# Fitting a minibinder to an MmcQ/YjbR family protein

How can a small helical protein cover a patch of aromatic and aliphatic side chains while accommodating the charged and polar groups around it? That is the problem posed by this site on an MmcQ/YjbR family DNA-binding protein from Bacteroidales. All structures and binding outcomes here are computed rather than measured.

Target sequence: MNIEDFRDYCLSMDGVTEKTPFGKFARRYDSILVFYVLDHMFCFVDMDDFTSVTVKSTPDEVDEIRMVHSSVSNPINRSLHHWIQLNLNGDISNSEIYTLVKRAYYIVKAKYTGKTK

Starting minibinder, 73 residues: GLSDEEVIEEGRRLYETDKLLAAFAEMFEDYTQEQIIQMALEKYKRKGRKETVLEALYGALLDLFEKEFLGIN

In silico complex, binder last:
């Protein structure tokens, strides 16, 4: 997939907006494109180096995704328990990437739309 | 320049009022707001108390972004 296809997918979901919020304070980050739902981040990419997609997750799902994709080049930052980084040049399919992006959207939407506790 | 206590209070106020700051800070749920404000205070003091608290907070968050998402320590 290319960045334009990825943007189109994200923006097709209800209430999604995009911004490049980091360039104001660091020009080297002008290319970081962030997708929001309900004004909260669920996904970001580097438009100038589109080799990975970073998506919102949960501590339990991060562990589960690492188990499922241990044989795929999927670099996950160990100190963050609410995000995963999906390597586009690995064995993870476009379909699985889109599924995880959509999951991130619903994780954030559910968290900020309604609460059971 | 502001005192340590004034910087901390301003940092808490900015978390509540600056939407871009709040959205950026949400990337770092594994760090407390107090931890991030303390990082900002240390940067503010290192800069001679001459920058704004908002600039110090963004500096702290950018340091975390580089460390946690880019692997730069």
């Amino acid at each position: 997939m290319n960045i334009e296809d990825f943007r189109d997918y994200c923006l097709s979901m209800d209430g999604v907006t995009e911004k490049t919020p980091f360039g104001k304070f660091a020009r080297r980050y002008d290319s970081i494109l962030v997708f929001y739902v309900l004004d909260h981040m669920f996904c970001f990419v580097d438009m100038d180096d589109f080799t990975s997609v970073t998506v919102k997750s949960t501590p339990d799902e991060v562990d589960e995704i690492r188990m499922v994709h241990s044989s795929v080049s999927n670099p996950i930052n160990r100190s963050l328990h609410h995000w995963i980084q999906l390597n586009l040049n690995g064995d993870i399919s476009n379909s699985e990437i889109y599924t995880l992006v959509k999951r991130a959207y619903y994780i954030v939407k559910a968290k900020y739309t309604g609460k059971t506790k | 320049g502001l005192s340590d206590e004034e910087v901390i209070e301003e940092g808490r106020r900015l978390y509540e009022t600056d939407k871009l700051l709040a959205a950026f800070a949400e990337m770092f749920e594994d760090y407390t707001q107090e931890q991030i404000i303390q990082m900002a205070l240390e940067k503010y003091k290192r800069k001679g108390r001459k920058e704004t608290v908002l600039e110090a907070l963004y500096g702290a968050l950018l340091d975390l972004f580089e460390k946690e998402f880019l692997g730069i320590n």

Each variant is made from, and compared with, the best design so far, called the parent. Mutations are always in the binder.

## Helix 4 and the target's loops

Binder E66 forms a salt bridge with target R28 and a hydrogen bond with Y29; binder E68 hydrogen-bonds to target S79 and touches L80. Is binding up, down or flat after E66D/E68Y?

Prediction: About flat, so the parent stays. D66 keeps the same partners, while Y68 lies against target I76 and L80 without the S79 bond. The mutations could be neutral or could cancel.

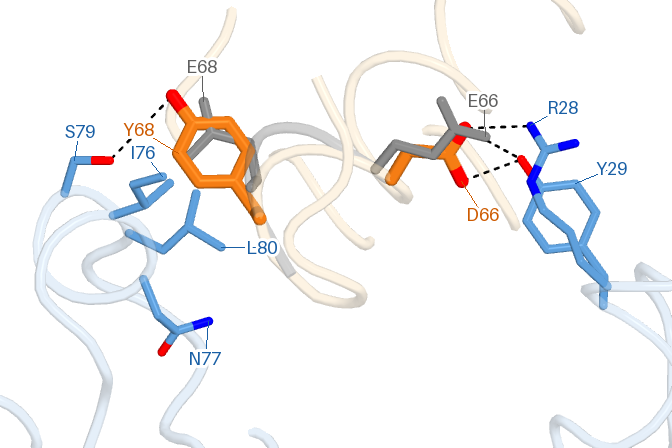
E66D/E68Y near target R28, Y29, I76 and L80, with old side chains gray, new ones orange and target residues blue. Only one of the repeated predictions is pictured each time, with dashes for its possible hydrogen bonds; some don't hold up in repeat predictions, and the text doesn't count them.

Should E68H, replacing that same glutamate beside target S79 and L80, go into affinity maturation?

Prediction: Optional; binding seems unaffected, and the parent stays. H68 touches target L80 but lacks the S79 bond, which may therefore contribute little.

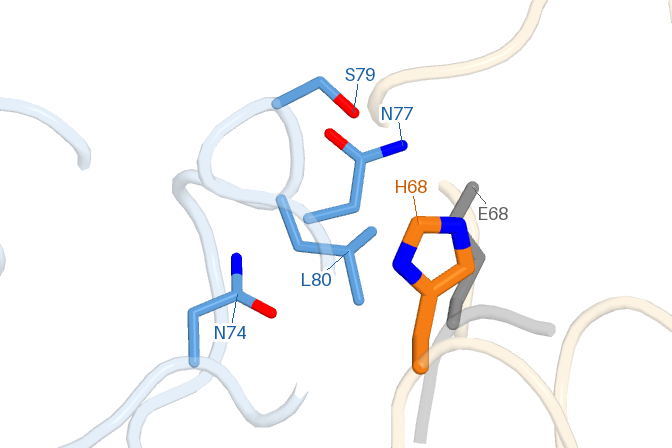
E68H beside target N74, N77, S79 and L80.

On helix 2, binder E26 rests against target H40 and hydrogen-bonds to it, while binder E68 meets target S79 and L80. What is the expected outcome of E26N/E68Y?

Prediction: Probably improved binding, and this becomes the parent. N26 keeps the hydrogen bond. Y68 contacts target N77 and L80 and bonds backbone to backbone with I76. Elsewhere, binder K19 pairs with target D39 and binder L20 reaches target K19 and Y36, although binder M27 leaves target F22 and binder D30 loses its bond to target H81. The binder may sit better overall, but neither mutation can yet take the credit.

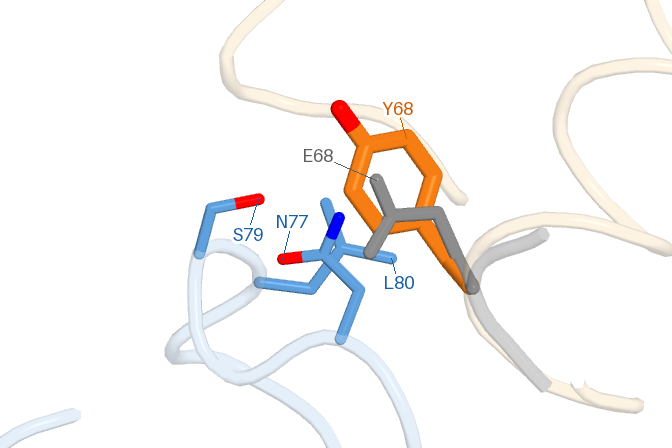
E68Y beside target N77, S79 and L80.

## The aromatic patch and its rim

Binder F24 touches target F22 and M41; binder L62 touches target F22, F25 and Y29. Is the effect of F24M/L62Y on affinity positive, negative or null?

Prediction: Strongly negative. No reliable bound arrangement emerges, so contacts cannot explain the loss.

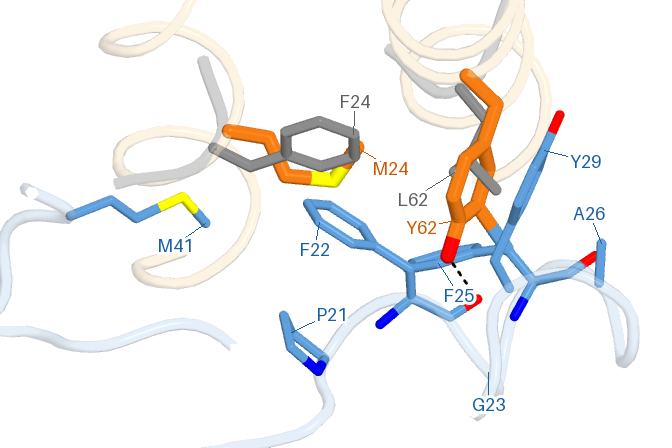
F24M/L62Y among target F22, F25, Y29 and M41.

Binder Y58 leans on target F25, and binder Y68 lies along target I76, N77 and L80. Briefly, what does Y58F/Y68V do to binding?

Prediction: Impairs it greatly. Both replacements keep their partners, yet binder K19 and L20 lose theirs, suggesting a shift across the interface.

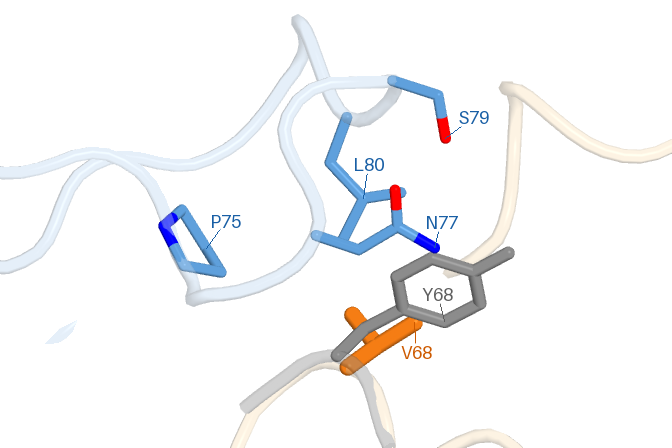
Y68V beside target P75, N77, S79 and L80.

Binder K19 makes a salt bridge with target D39. Does K19V send binding up, down or neither?

Prediction: Up, and the parent now carries K19V/E26N/E68Y. V19 still touches target D39 without the charge pair. A salt bridge can cost as much in lost hydration and mobility as it returns, which may favor compact valine here.

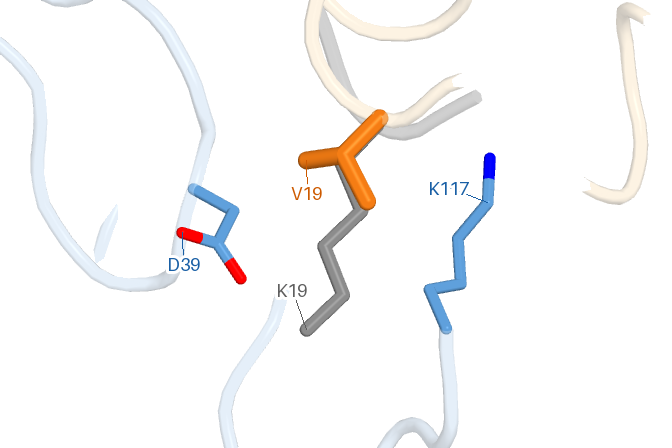
K19V near target D39 and K117.

Binder L20 sits against target K19 and Y36. Should L20I be carried forward?

Prediction: No; it seems to undermine binding severely. I20 keeps target K19 but loses Y36. Branching closer to the backbone probably gives a poorer shape for reaching the ring.

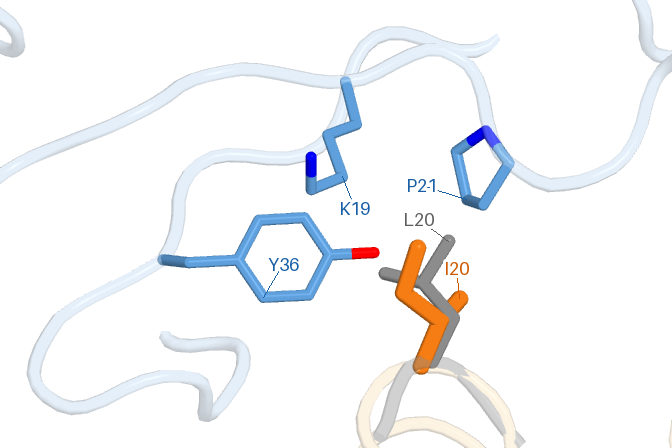
L20I beside target K19, P21 and Y36.

## The target's strands and neighboring loops

Binder M27 nestles among target M41, F44 and W83, while binder Y68 meets target I76, N77 and L80. What outcome is expected from M27Q/Y68H?

Prediction: Probably much weaker binding. Q27 loses target F44 but makes a backbone hydrogen bond with W83. H68 trades the bond to target I76 for bonds to N77 and S79, and helix 2 loses target Y36 and D39. The added polar contacts apparently cannot compensate.

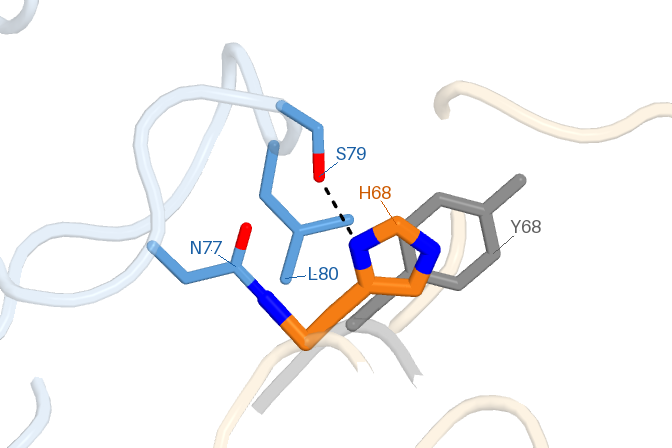
Y68H beside target N77, S79 and L80.

Binder E29 pairs with target K56 and K111 and hydrogen-bonds to H82; binder F69 contacts target F44, T54, P75, L80 and W83. Is E29G/F69I positive, negative or null for affinity?

Prediction: Strongly negative. G29 makes no lasting contact, and I69 reaches only target F44 and L80. Lost charge pairing, reduced burial or both could be responsible.

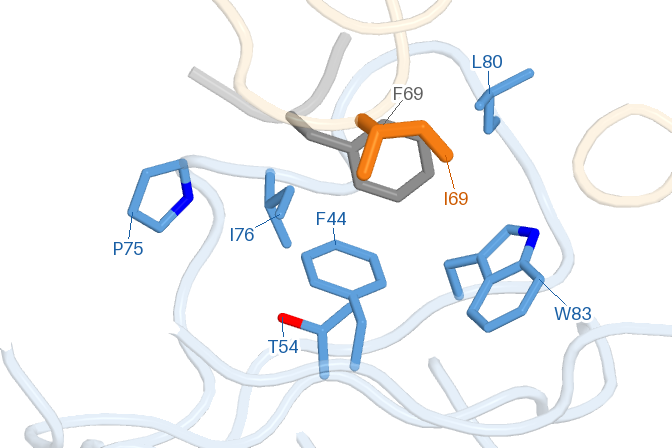
F69I among target F44, T54, P75, L80 and W83.

Binder E66 engages target R28 and Y29. In brief, how does E66D alone affect binding?

Prediction: Impairs it. D66 retains the salt bridge and hydrogen bond, so the contacts offer no clear cause; the shorter side chain may strain them. Such a cost could have masked a benefit in E66D/E68Y.

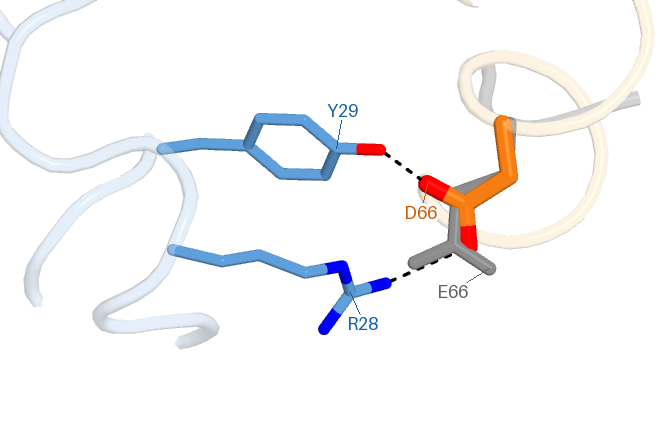
E66D beside target R28 and Y29.

Binder Y68 contacts target I76, N77 and L80. Is binding up, down or flat after the reversion Y68E?

Prediction: Sharply down. E68 regains target S79 but loses I76 and N77, and helix 2 leaves target Y36. This isolates tyrosine's value in the parent, perhaps in helping to seat the whole binder.

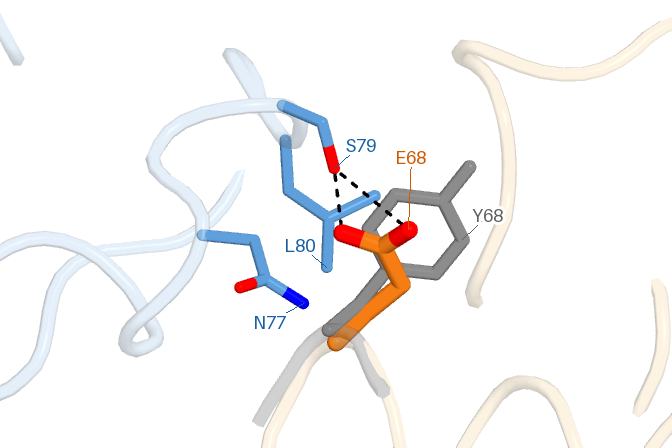
Y68E beside target N77, S79 and L80.

## Across helices 2 and 4

Binder F24 meets target F22 and M41, and binder L62 meets target F22, F25 and Y29. Should F24V/L62I go into affinity maturation?

Prediction: No; it seems to weaken binding greatly. V24 keeps its partners, I62 exchanges target Y29 for A26, and binder L20 loses target Y36. Both replacements are beta-branched, which may suit these helices poorly.

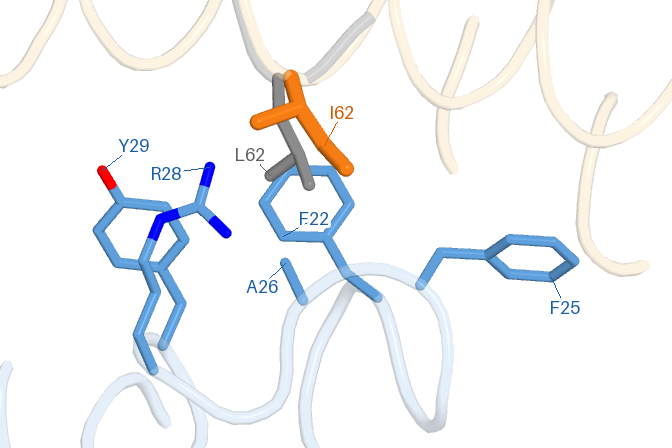
L62I among target F22, F25, A26 and Y29.

Binder A23 touches target Y36, and binder Y58 touches target F25. What is the expected outcome of A23S/Y58W?

Prediction: Probably diminished binding. S23 swaps its ring contact for hydrogen bonds to the backbone of target D39 and M41, while W58 spreads over target P21, F22 and F25. Broader contact need not mean a better fit.

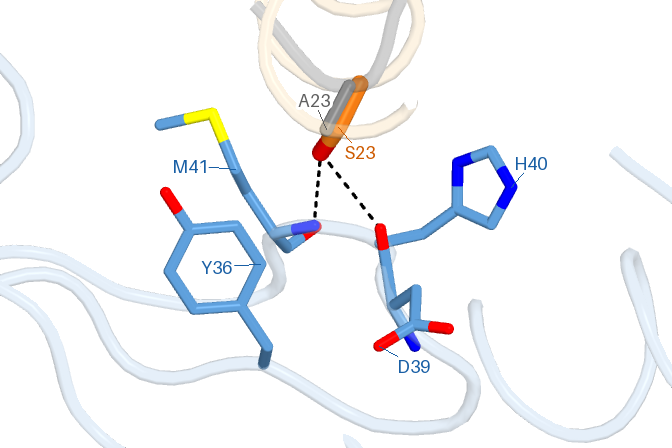
A23S near target Y36, D39, H40 and M41.

Taken alone, is Y58W, replacing the tyrosine against target F25, positive, negative or null for affinity?

Prediction: Strongly negative. W58 touches target P21 and F25, but may be too bulky or miss tyrosine's hydroxyl. The milder loss with A23S suggests that serine partly compensates in the tryptophan background.

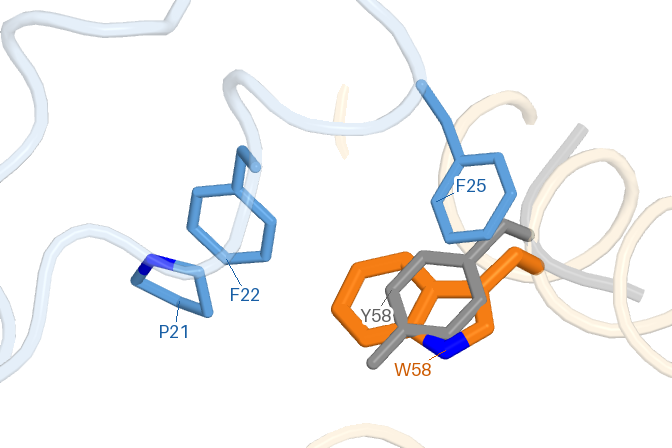
Y58W beside target P21, F22 and F25.

Binder D30, in the loop after helix 2, only grazes target S79 and L80. Briefly, what does D30G do to binding?

Prediction: Essentially nothing, and the parent stays. G30 has no persistent contact, suggesting that aspartate adds little.

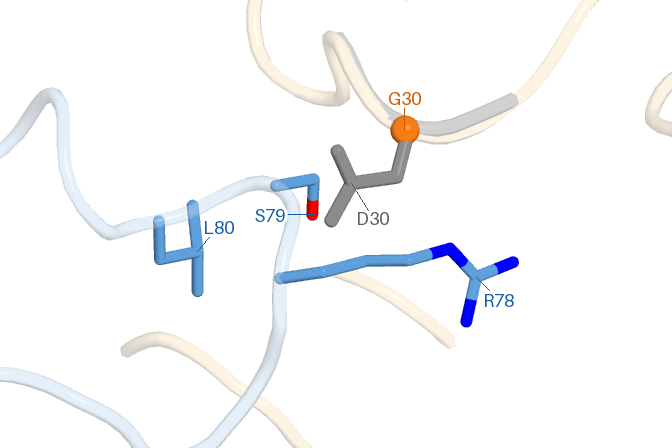
D30G near target R78, S79 and L80.

D30G/F69R removes that lightly engaged aspartate and the ring lodged among target F44, T54, P75, L80 and W83. Is binding up, down or flat?

Prediction: Far down, with no dependable placement of the binder. Since D30G alone is tolerated, F69R is the likely cause, presumably because it brings charge into a largely nonpolar pocket.

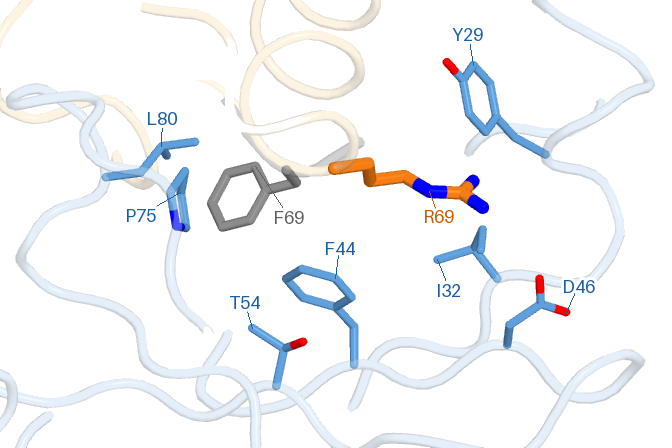
F69R among target Y29, F44, D46, T54 and L80.

Binder Y58 rests on target F25. Should Y58F, which removes only its hydroxyl, be carried forward?

Prediction: No; binding seems to suffer badly. F58 still meets target F25, but helix 2 loses target K19 and Y36. No direct contact explains the hydroxyl's apparent importance. This mutation could also account for the Y58F/Y68V result, leaving valine's effect unresolved.

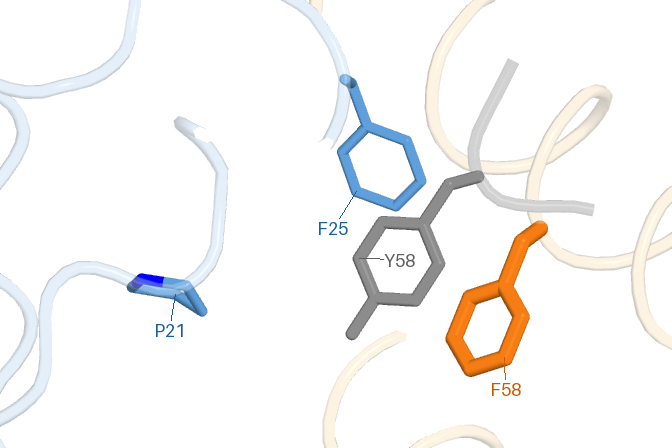
Y58F beside target P21 and F25.

Binder F24 lies against target F22 and M41. What outcome is expected from F24M alone?

Prediction: Probably much weaker binding. M24 keeps target F22 but exchanges M41 for F25. Binder L20 loses its partners, and binder N26 gives up its bond to target H40 while reaching K56 and Y112. The rigid ring may hold helix 2 in position.

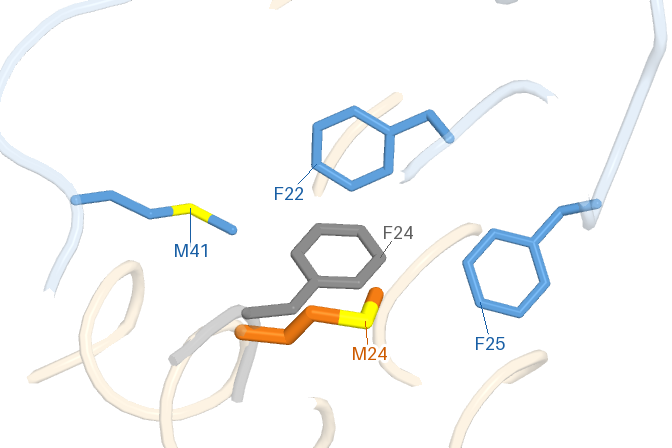
F24M among target F22, F25 and M41.

Binder N26 hydrogen-bonds to target H40, and binder Y58 contacts target F25. Is the effect of N26E/Y58W positive, negative or null?

Prediction: Strongly negative for affinity. Both contacts persist, but binder V19 and L20 disengage. Y58W alone is already very costly, so this says little about position 26.

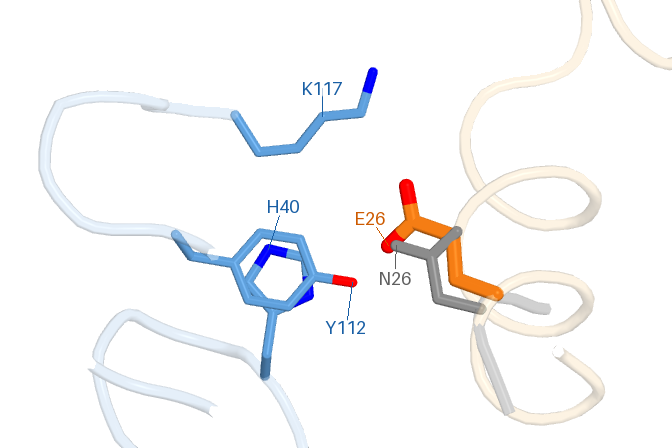
N26E near target H40, Y112 and K117.

## What this surface asks of a binder

The best design carries K19V/E26N/E68Y. It is predicted to bind far better than the start, with a confidently modelled interface.

Final sequence: GLSDEEVIEEGRRLYETDVLLAAFANMFEDYTQEQIIQMALEKYKRKGRKETVLEALYGALLDLFEKYFLGIN

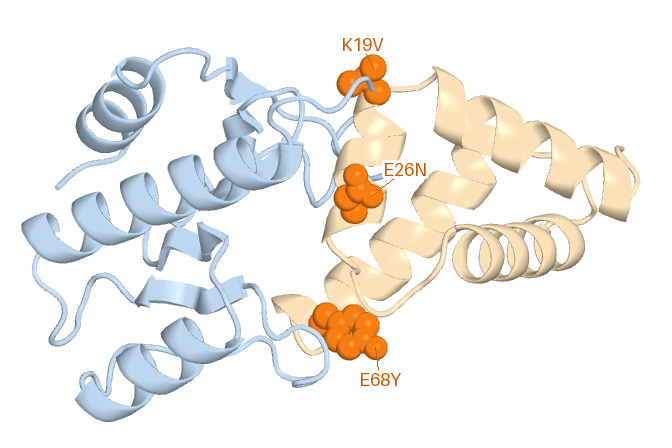
The final complex, with the target pale blue, the binder pale orange and side chains changed from the start as orange spheres.

The predictions favor a closely fitted nonpolar center: binder F24 against target F22 and M41, binder Y58 against target F25, and binder F69 between target F44, L80 and W83. Binder M27, L62 and the charge-pairing E29 also look worth keeping, though each is changed only alongside another mutation.

Around that center, they favor binder leucine at 20 to reach target Y36, glutamate at 66 for target R28 and Y29, and tyrosine at 68 along target N77 and L80. Valine is preferred to lysine at binder position 19. Asparagine at 26 is compatible, with its own contribution unresolved, and position 30 tolerates glycine.

They argue against charge at binder position 69 and against assuming that similar side chains are interchangeable: L20I, F24M, Y58F, Y58W and E66D each lower predicted binding.